Replacements in a minibinder against Anaerotignum mycothiol acetyltransferase

A helix-borne phenylalanine marked the chosen site on mycothiol acetyltransferase from Anaerotignum. With an isoleucine and a methionine, it formed a nonpolar patch bordered by loops and basic side chains.

Target sequence: MRLRNYEASDAKYIVEWVKDEITYYQWCAGLLGKYPLTEERINIFYKNMQQTNAYWAMTAENELGIVGHITLRFTDQERETVRLGFVLLDDSCRGQGLGKTLVALAISYAQQALNAKKITLGVFTENISAKKCYESLGFLQDGTRVERYQIKDEAWDCLEMFYVPQGD

Starting binder, 63 residues: GFFEEARGMTIDEAWEALSEYLKNLVKELRKEYPGITLTELEDIVGRVFREFDEVLEELEARQ

Co-folded model of the target and the binder:
Amino acid sequence: MRLRNYEASDAKYIVEWVKDEITYYQWCAGLLGKYPLTEERINIFYKNMQQTNAYWAMTAENELGIVGHITLRFTDQERETVRLGFVLLDDSCRGQGLGKTLVALAISYAQQALNAKKITLGVFTENISAKKCYESLGFLQDGTRVERYQIKDEAWDCLEMFYVPQGD
Amino acid sequence: GFFEEARGMTIDEAWEALSEYLKNLVKELRKEYPGITLTELEDIVGRVFREFDEVLEELEARQ
């Protein structure tokens, strides 16, 4: 598996992977408007964020083709903290450790290409599998800090997690 | 403004206009507020998408 820069033609895979409204809100917290997701919204959003030179949408691929997606962005003016987000995998690739591999590649990119001193992400408390995956990579929970998201008739808590790169 | 003008467009024209509107909005915000954070920009873009959803509903209702 390798990461490459997102291309507009990749949007169709994200739309296919975001199969339902729950997945949509878990993925983007409604930042791209109401469900259903469209290629136009994805591409307009990424074009606008990437023009800041502080945001990277990336496609994961292997010998089978396009298998995942992730974003990296600076969250501070000093460009020391990189946040990972918008993590997706092809459903047919789940259960093969590819999620762990994807995030590990993003950590490496944040360290090597972006010189990150700290890497952060959010994970919904209900997503036990993802939380365990991030912990296995060395992410720690950031205290009791949670953010509540209203998703239709439900409220979901999002935990903040962080990773500090160990030694060069 | 933009949302009133978009109500007079076809759906395809409205999407292209939205792309240009957001491009210019982000540029102007960064010029007026050099310290604006990426999180603040994301929130503003998200609000524009939500307002645009209302325009799309009106345009689709005319179909």

The binder faced the site with helices 2 and 3 and the loop between them. All structures and changes in binding described here were computed, and none was measured.

Mutant 1. E42G+V45F changed helix 3 of the starting binder, where E42 had touched target M49 and formed a salt bridge with R73, and V45 had rested on target F45. The mutant scored below the start. Glycine only grazed the target, the new phenylalanine met target F45 and N48, and binder V26 lost target Q51. The missing salt bridge was a plausible cause, though neither replacement was tested alone.

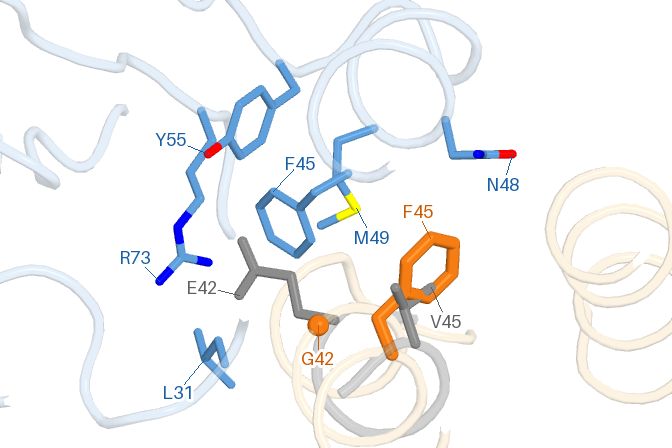
E42G+V45F near target F45, N48, M49 and R73, with old side chains gray, new ones orange and target residues blue. Each close-up shows one of several predicted models, with close polar atoms joined by dashes; only those that persist from model to model count as bonds in the text.

Mutant 2. L38P+F49Y replaced two nonpolar residues of helix 3. L38 had lain against target M49, T52, A54, Y55 and R73, and F49 against target L32, R41, I44 and F45. The score was essentially unchanged, so the start remained the current lead. Proline touched target A54, R73 and F74, while tyrosine lost I44 but hydrogen-bonded to the target backbone at R41 and F45. Gains and losses may have cancelled.

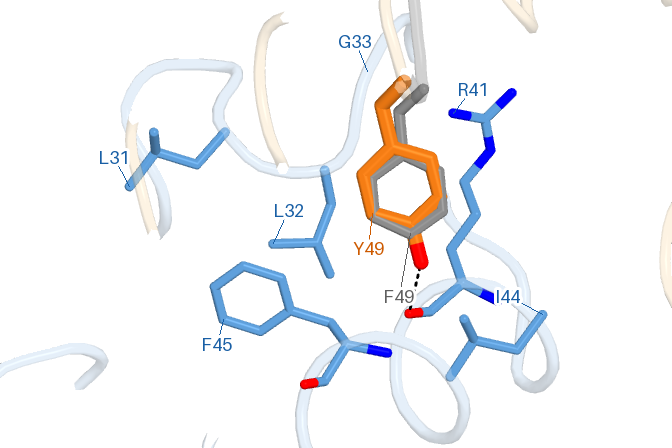
F49Y among target L32, R41, I44 and F45.

Mutant 3. L41P replaced a helix 3 leucine that had only brushed target M49 and T52. It underperformed severely in silico, and no reliable pose emerged. Proline lacks the backbone NH needed inside a helix, so it probably distorted the binder.

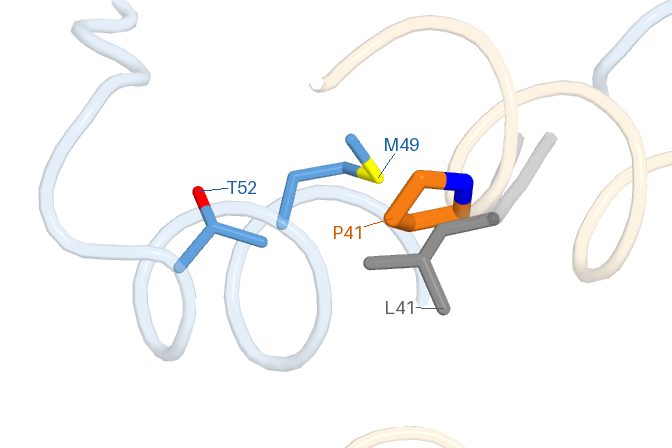
L41P beside target M49 and T52.

Mutant 4. L38Y+D53Y altered the leucine near target M49 and Y55, along with a helix 3 aspartate that had paired with target R41 and hydrogen-bonded to the backbone of K34. By the score, it was far inferior to the current lead. It could not be placed with confidence. Crowding by either ring, or loss of the aspartate's polar bonds, could have been responsible.

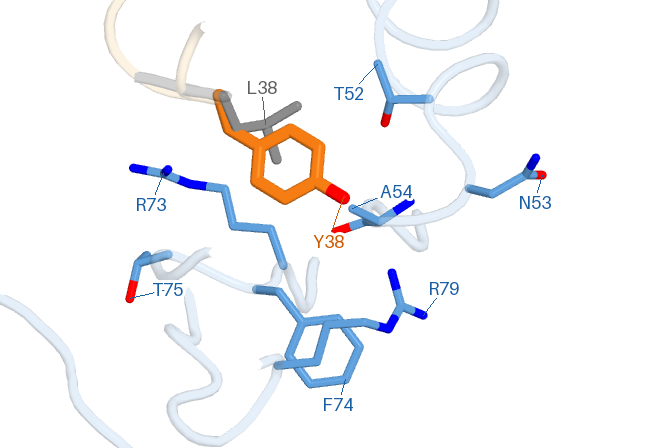
L38Y, overlaid on the earlier pose, near target T52, A54, R73 and F74.

Mutant 5. R50H exchanged a helix 3 arginine that had scarcely reached target G30. The mutant outperformed the start in silico and became the current lead. Histidine hydrogen-bonded to the backbone of target G30 and lay against G33. Glycines leave a loop's backbone accessible, and the compact ring apparently fitted there better than a long, flexible arginine.

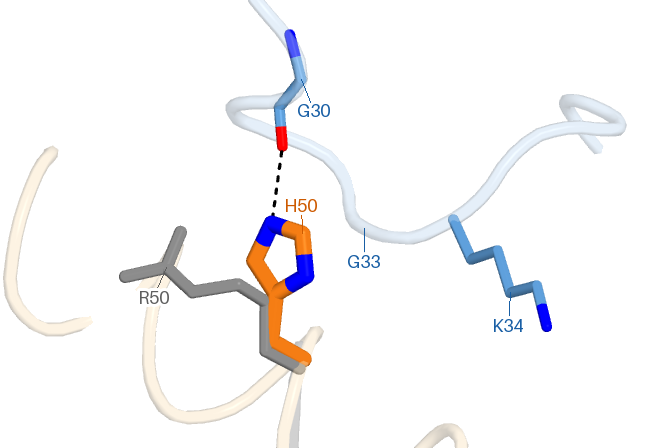
R50H beside target G30, G33 and K34.

Mutant 6. W15F+K23S shrank two side chains on helix 2. W15 had covered target E40, R41 and I44, and the backbone of K23 had hydrogen-bonded to target N48. This pair scored above the current lead and was kept. Phenylalanine touched only target E40, and serine preserved the backbone bond. The contacts did not explain the gain.

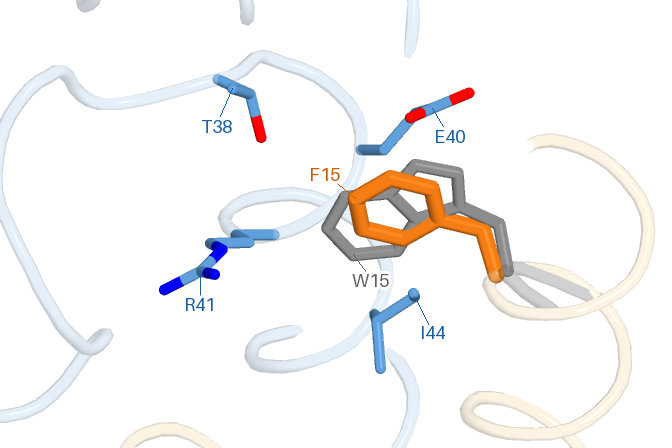
W15F near target E40, R41 and I44.

Mutant 7. L41F+E42R changed neighbours on helix 3. L41 had skimmed target M49 and T52, while E42 had touched target L31, F45 and M49 and paired with R73. The mutant scored far below the current lead and had no dependable pose. Repulsion between the new arginine and target R73 seemed likely, although the added ring could also have interfered.

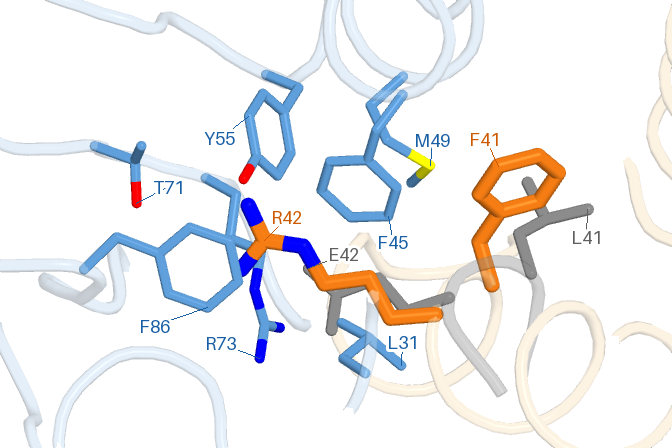
L41F+E42R, overlaid on the earlier pose, near target F45, M49 and R73.

Mutant 8. L38M+G46S replaced the leucine lying between target M49, Y55 and R73, and a helix 3 glycine in faint contact with target L31. The result was superior by the score, and both replacements were carried forward. Methionine kept target T52, A54 and Y55, while serine touched target L31 and hydrogen-bonded to its backbone. This further attachment to the loop may have helped, but its effect was not isolated.

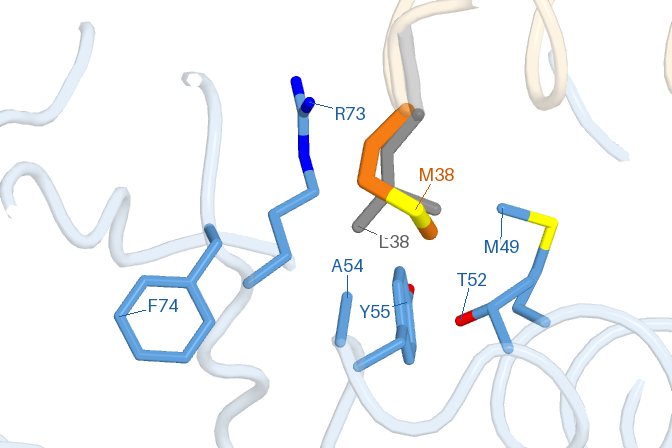
L38M among target M49, T52, A54, Y55 and R73.

Mutant 9. K27A+E42F removed a helix 2 lysine that had leaned on target Q51 and the glutamate paired with target R73. In silico it underperformed by a wide margin. Alanine hardly reached Q51. Phenylalanine nestled against target L31, F45, M49 and F86, but target R73 lost both the salt bridge and its hydrogen bond from binder T39. Added nonpolar contact apparently could not offset those losses.

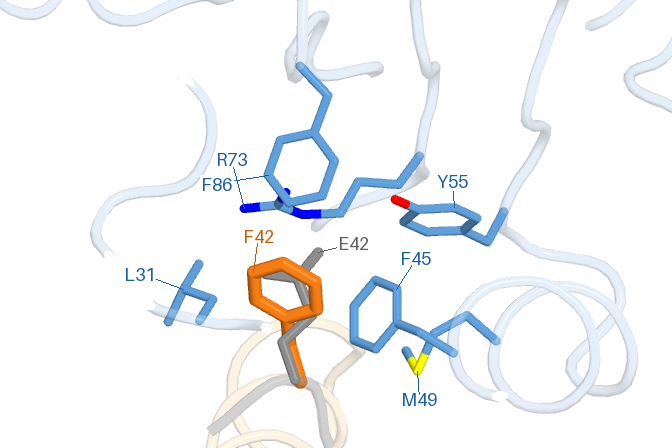
E42F among target L31, F45, M49, R73 and F86.

Mutant 10. S19D put a charge on helix 2, where serine had touched target I44. It scored far below the current lead, and its placement was uncertain. No trustworthy contacts were available to explain the drop.

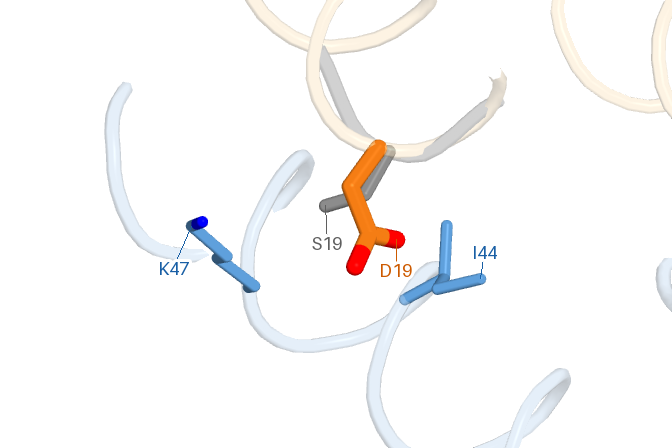
S19D, overlaid on the earlier pose, near target I44 and K47.

Mutant 11. T39Q+L56E changed opposite ends of helix 3. T39 had hydrogen-bonded to target R73, and L56 had grazed target R41. The mutant outperformed the current lead in silico and took its place. Glutamine gave up the hydrogen bond, but glutamate formed a salt bridge with R41. Binder M38 also gained contact with target R73, binder D53 reached target G33, and binder F49 made a backbone hydrogen bond to R41. The new charge pair offered a likely, though unisolated, explanation.

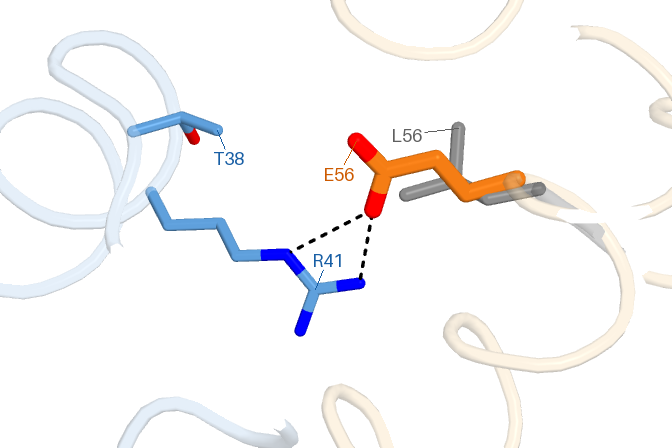
L56E beside target T38 and R41.

Mutant 12. S19D+E32R combined replacement of the serine beside target I44 with a charge reversal at a helix 2 position lacking steady target contact. It scored about level with the current lead and was not kept. Aspartate touched target I44, paired with K47 and hydrogen-bonded to N48, while binder M38 lost target R73. The contrast with mutant 10 suggested that the effect of S19D depended on the surrounding sequence.

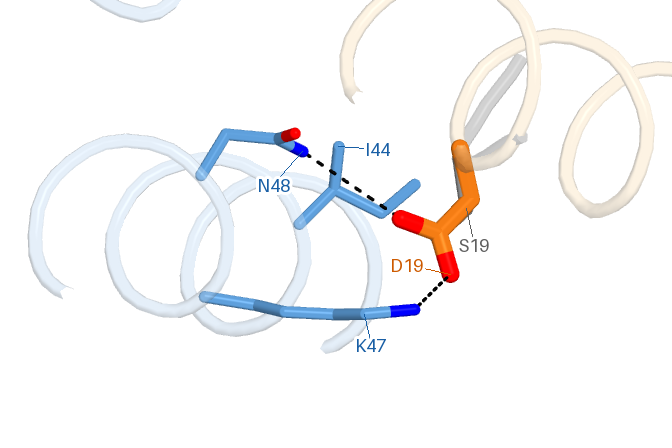
S19D near target I44, K47 and N48.

Mutant 13. S19D+E57D changed the same serine and shortened a helix 3 glutamate that had paired with target K34. The score barely moved, and the current lead stayed. D19 repeated its contacts from mutant 12, D57 kept the salt bridge, and binder E56 also paired with K34. Binder M38 again lost target R73, which may have offset the extra polar bonds.

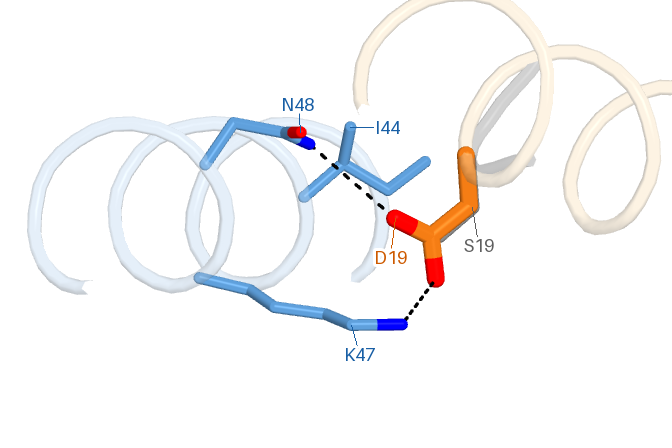
S19D with target I44, K47 and N48.

Mutant 14. S46M+F49D replaced the serine bonded to the backbone of target L31 and the phenylalanine seated among target L32, R41, I44 and F45. This mutant was greatly inferior by the score, and no convincing complex was predicted. Aspartate would have put a charge into a largely nonpolar patch, and methionine would have traded a hydroxyl for bulk. Either could have sufficed.

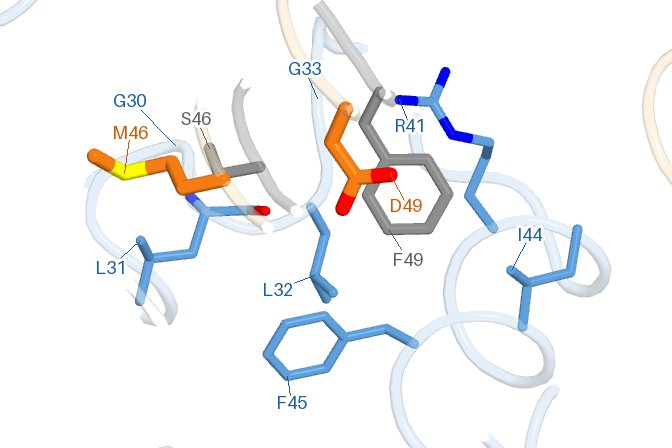
S46M+F49D, overlaid on the earlier pose, near target L31, L32, I44 and F45.

Mutant 15. G35S+I36L altered the binder's loop, where the backbone of G35 had hydrogen-bonded to target Q77 and I36 had brushed it. The mutant roughly matched the current lead in silico and was set aside. Both new residues only skimmed Q77. Binder M38 lost target T52, while binder F15 and L41 gained target I44 and M49, respectively, perhaps balancing the losses.

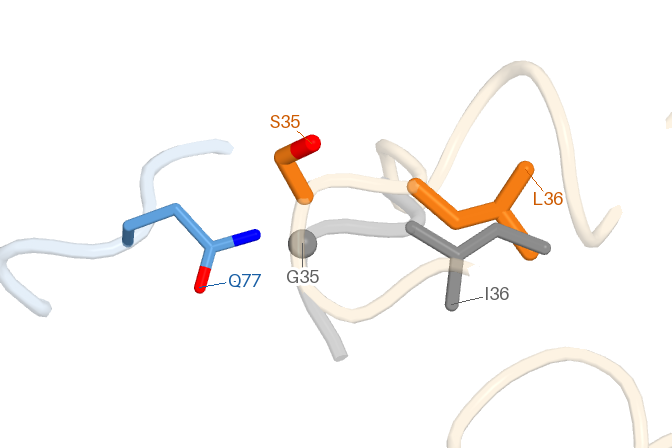
G35S+I36L beside target Q77.

Mutant 16. P34Q+D53N replaced a loop proline that had grazed target Q77 and the aspartate engaging target G33, K34 and R41. It scored on a par with the current lead, which was retained. Glutamine remained peripheral. Asparagine kept the contacts with the target loop and hydrogen-bonded to R41, suggesting that a charge was dispensable here. Binder E57 lost its salt bridge, while binder E56 and F15 gained contact with target K34 and I44, respectively.

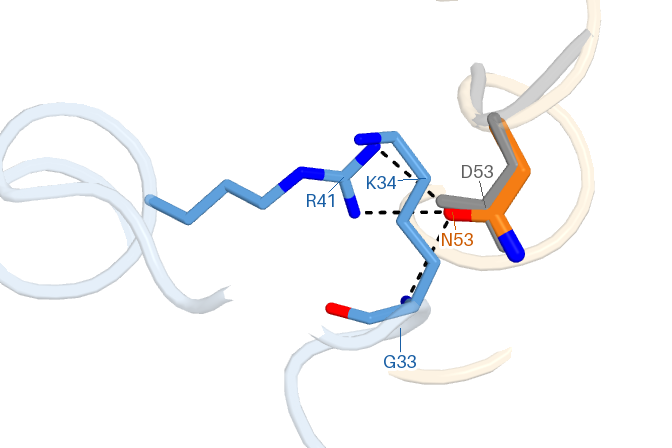
D53N among target G33, K34 and R41.

Mutant 17. L22Y+I36R changed a helix 2 leucine lightly touching target I44 and N48, and the loop isoleucine near target Q77. The mutant scored far below the current lead. Tyrosine pressed against target I44, F45 and N48, and arginine found no steady partner. Binder S23 gained a hydrogen bond to N48, but binder V26 and M38 lost target Q51 and T52, respectively. The ring may have wedged the surfaces apart, although a cost from arginine could not be excluded.

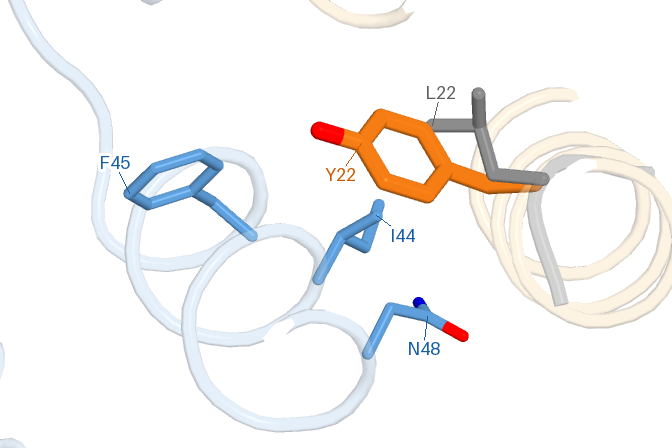
L22Y against target I44, F45 and N48.

The best design was mutant 11, which carried W15F+K23S+L38M+T39Q+G46S+R50H+L56E. It scored far above the start, and its interface was predicted with confidence.

Final sequence: GFFEEARGMTIDEAFEALSEYLSNLVKELRKEYPGITMQELEDIVSRVFHEFDEVEEELEARQ

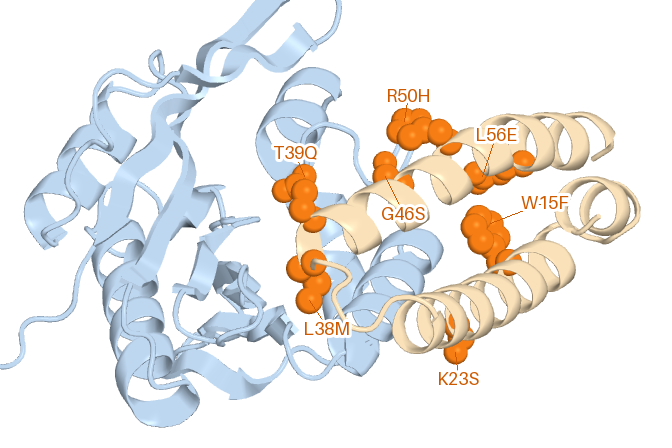
The final complex, with the target pale blue, the binder pale orange and side chains differing from the start as orange spheres.

The predictions favored an interface carried mainly by binder helix 3. Its nonpolar contacts came from an aromatic residue at 49 and valine at 45, both against target F45, and from methionine or leucine at 38 near target Y55. Along the target's G30 to K34 loop, they favored compact side chains able to hydrogen-bond to backbone: serine at 46, histidine at 50, and aspartate or asparagine at 53. Only R50H was shown to help on its own. Acidic residues at binder 42, 56 and 57 complemented target R73, R41 and K34, respectively. Helix 2 added contacts from target E40 to T52 and accepted smaller side chains at 15 and 23.

The predictions disfavored proline at binder 41 and every mutant that gave up E42, while aspartate at 19 was neutral at best. Tyrosines at 38 and 53, methionine at 46 with aspartate at 49, and tyrosine at 22 with arginine at 36 were all combinations to avoid, although the cost of each individual replacement remained unresolved.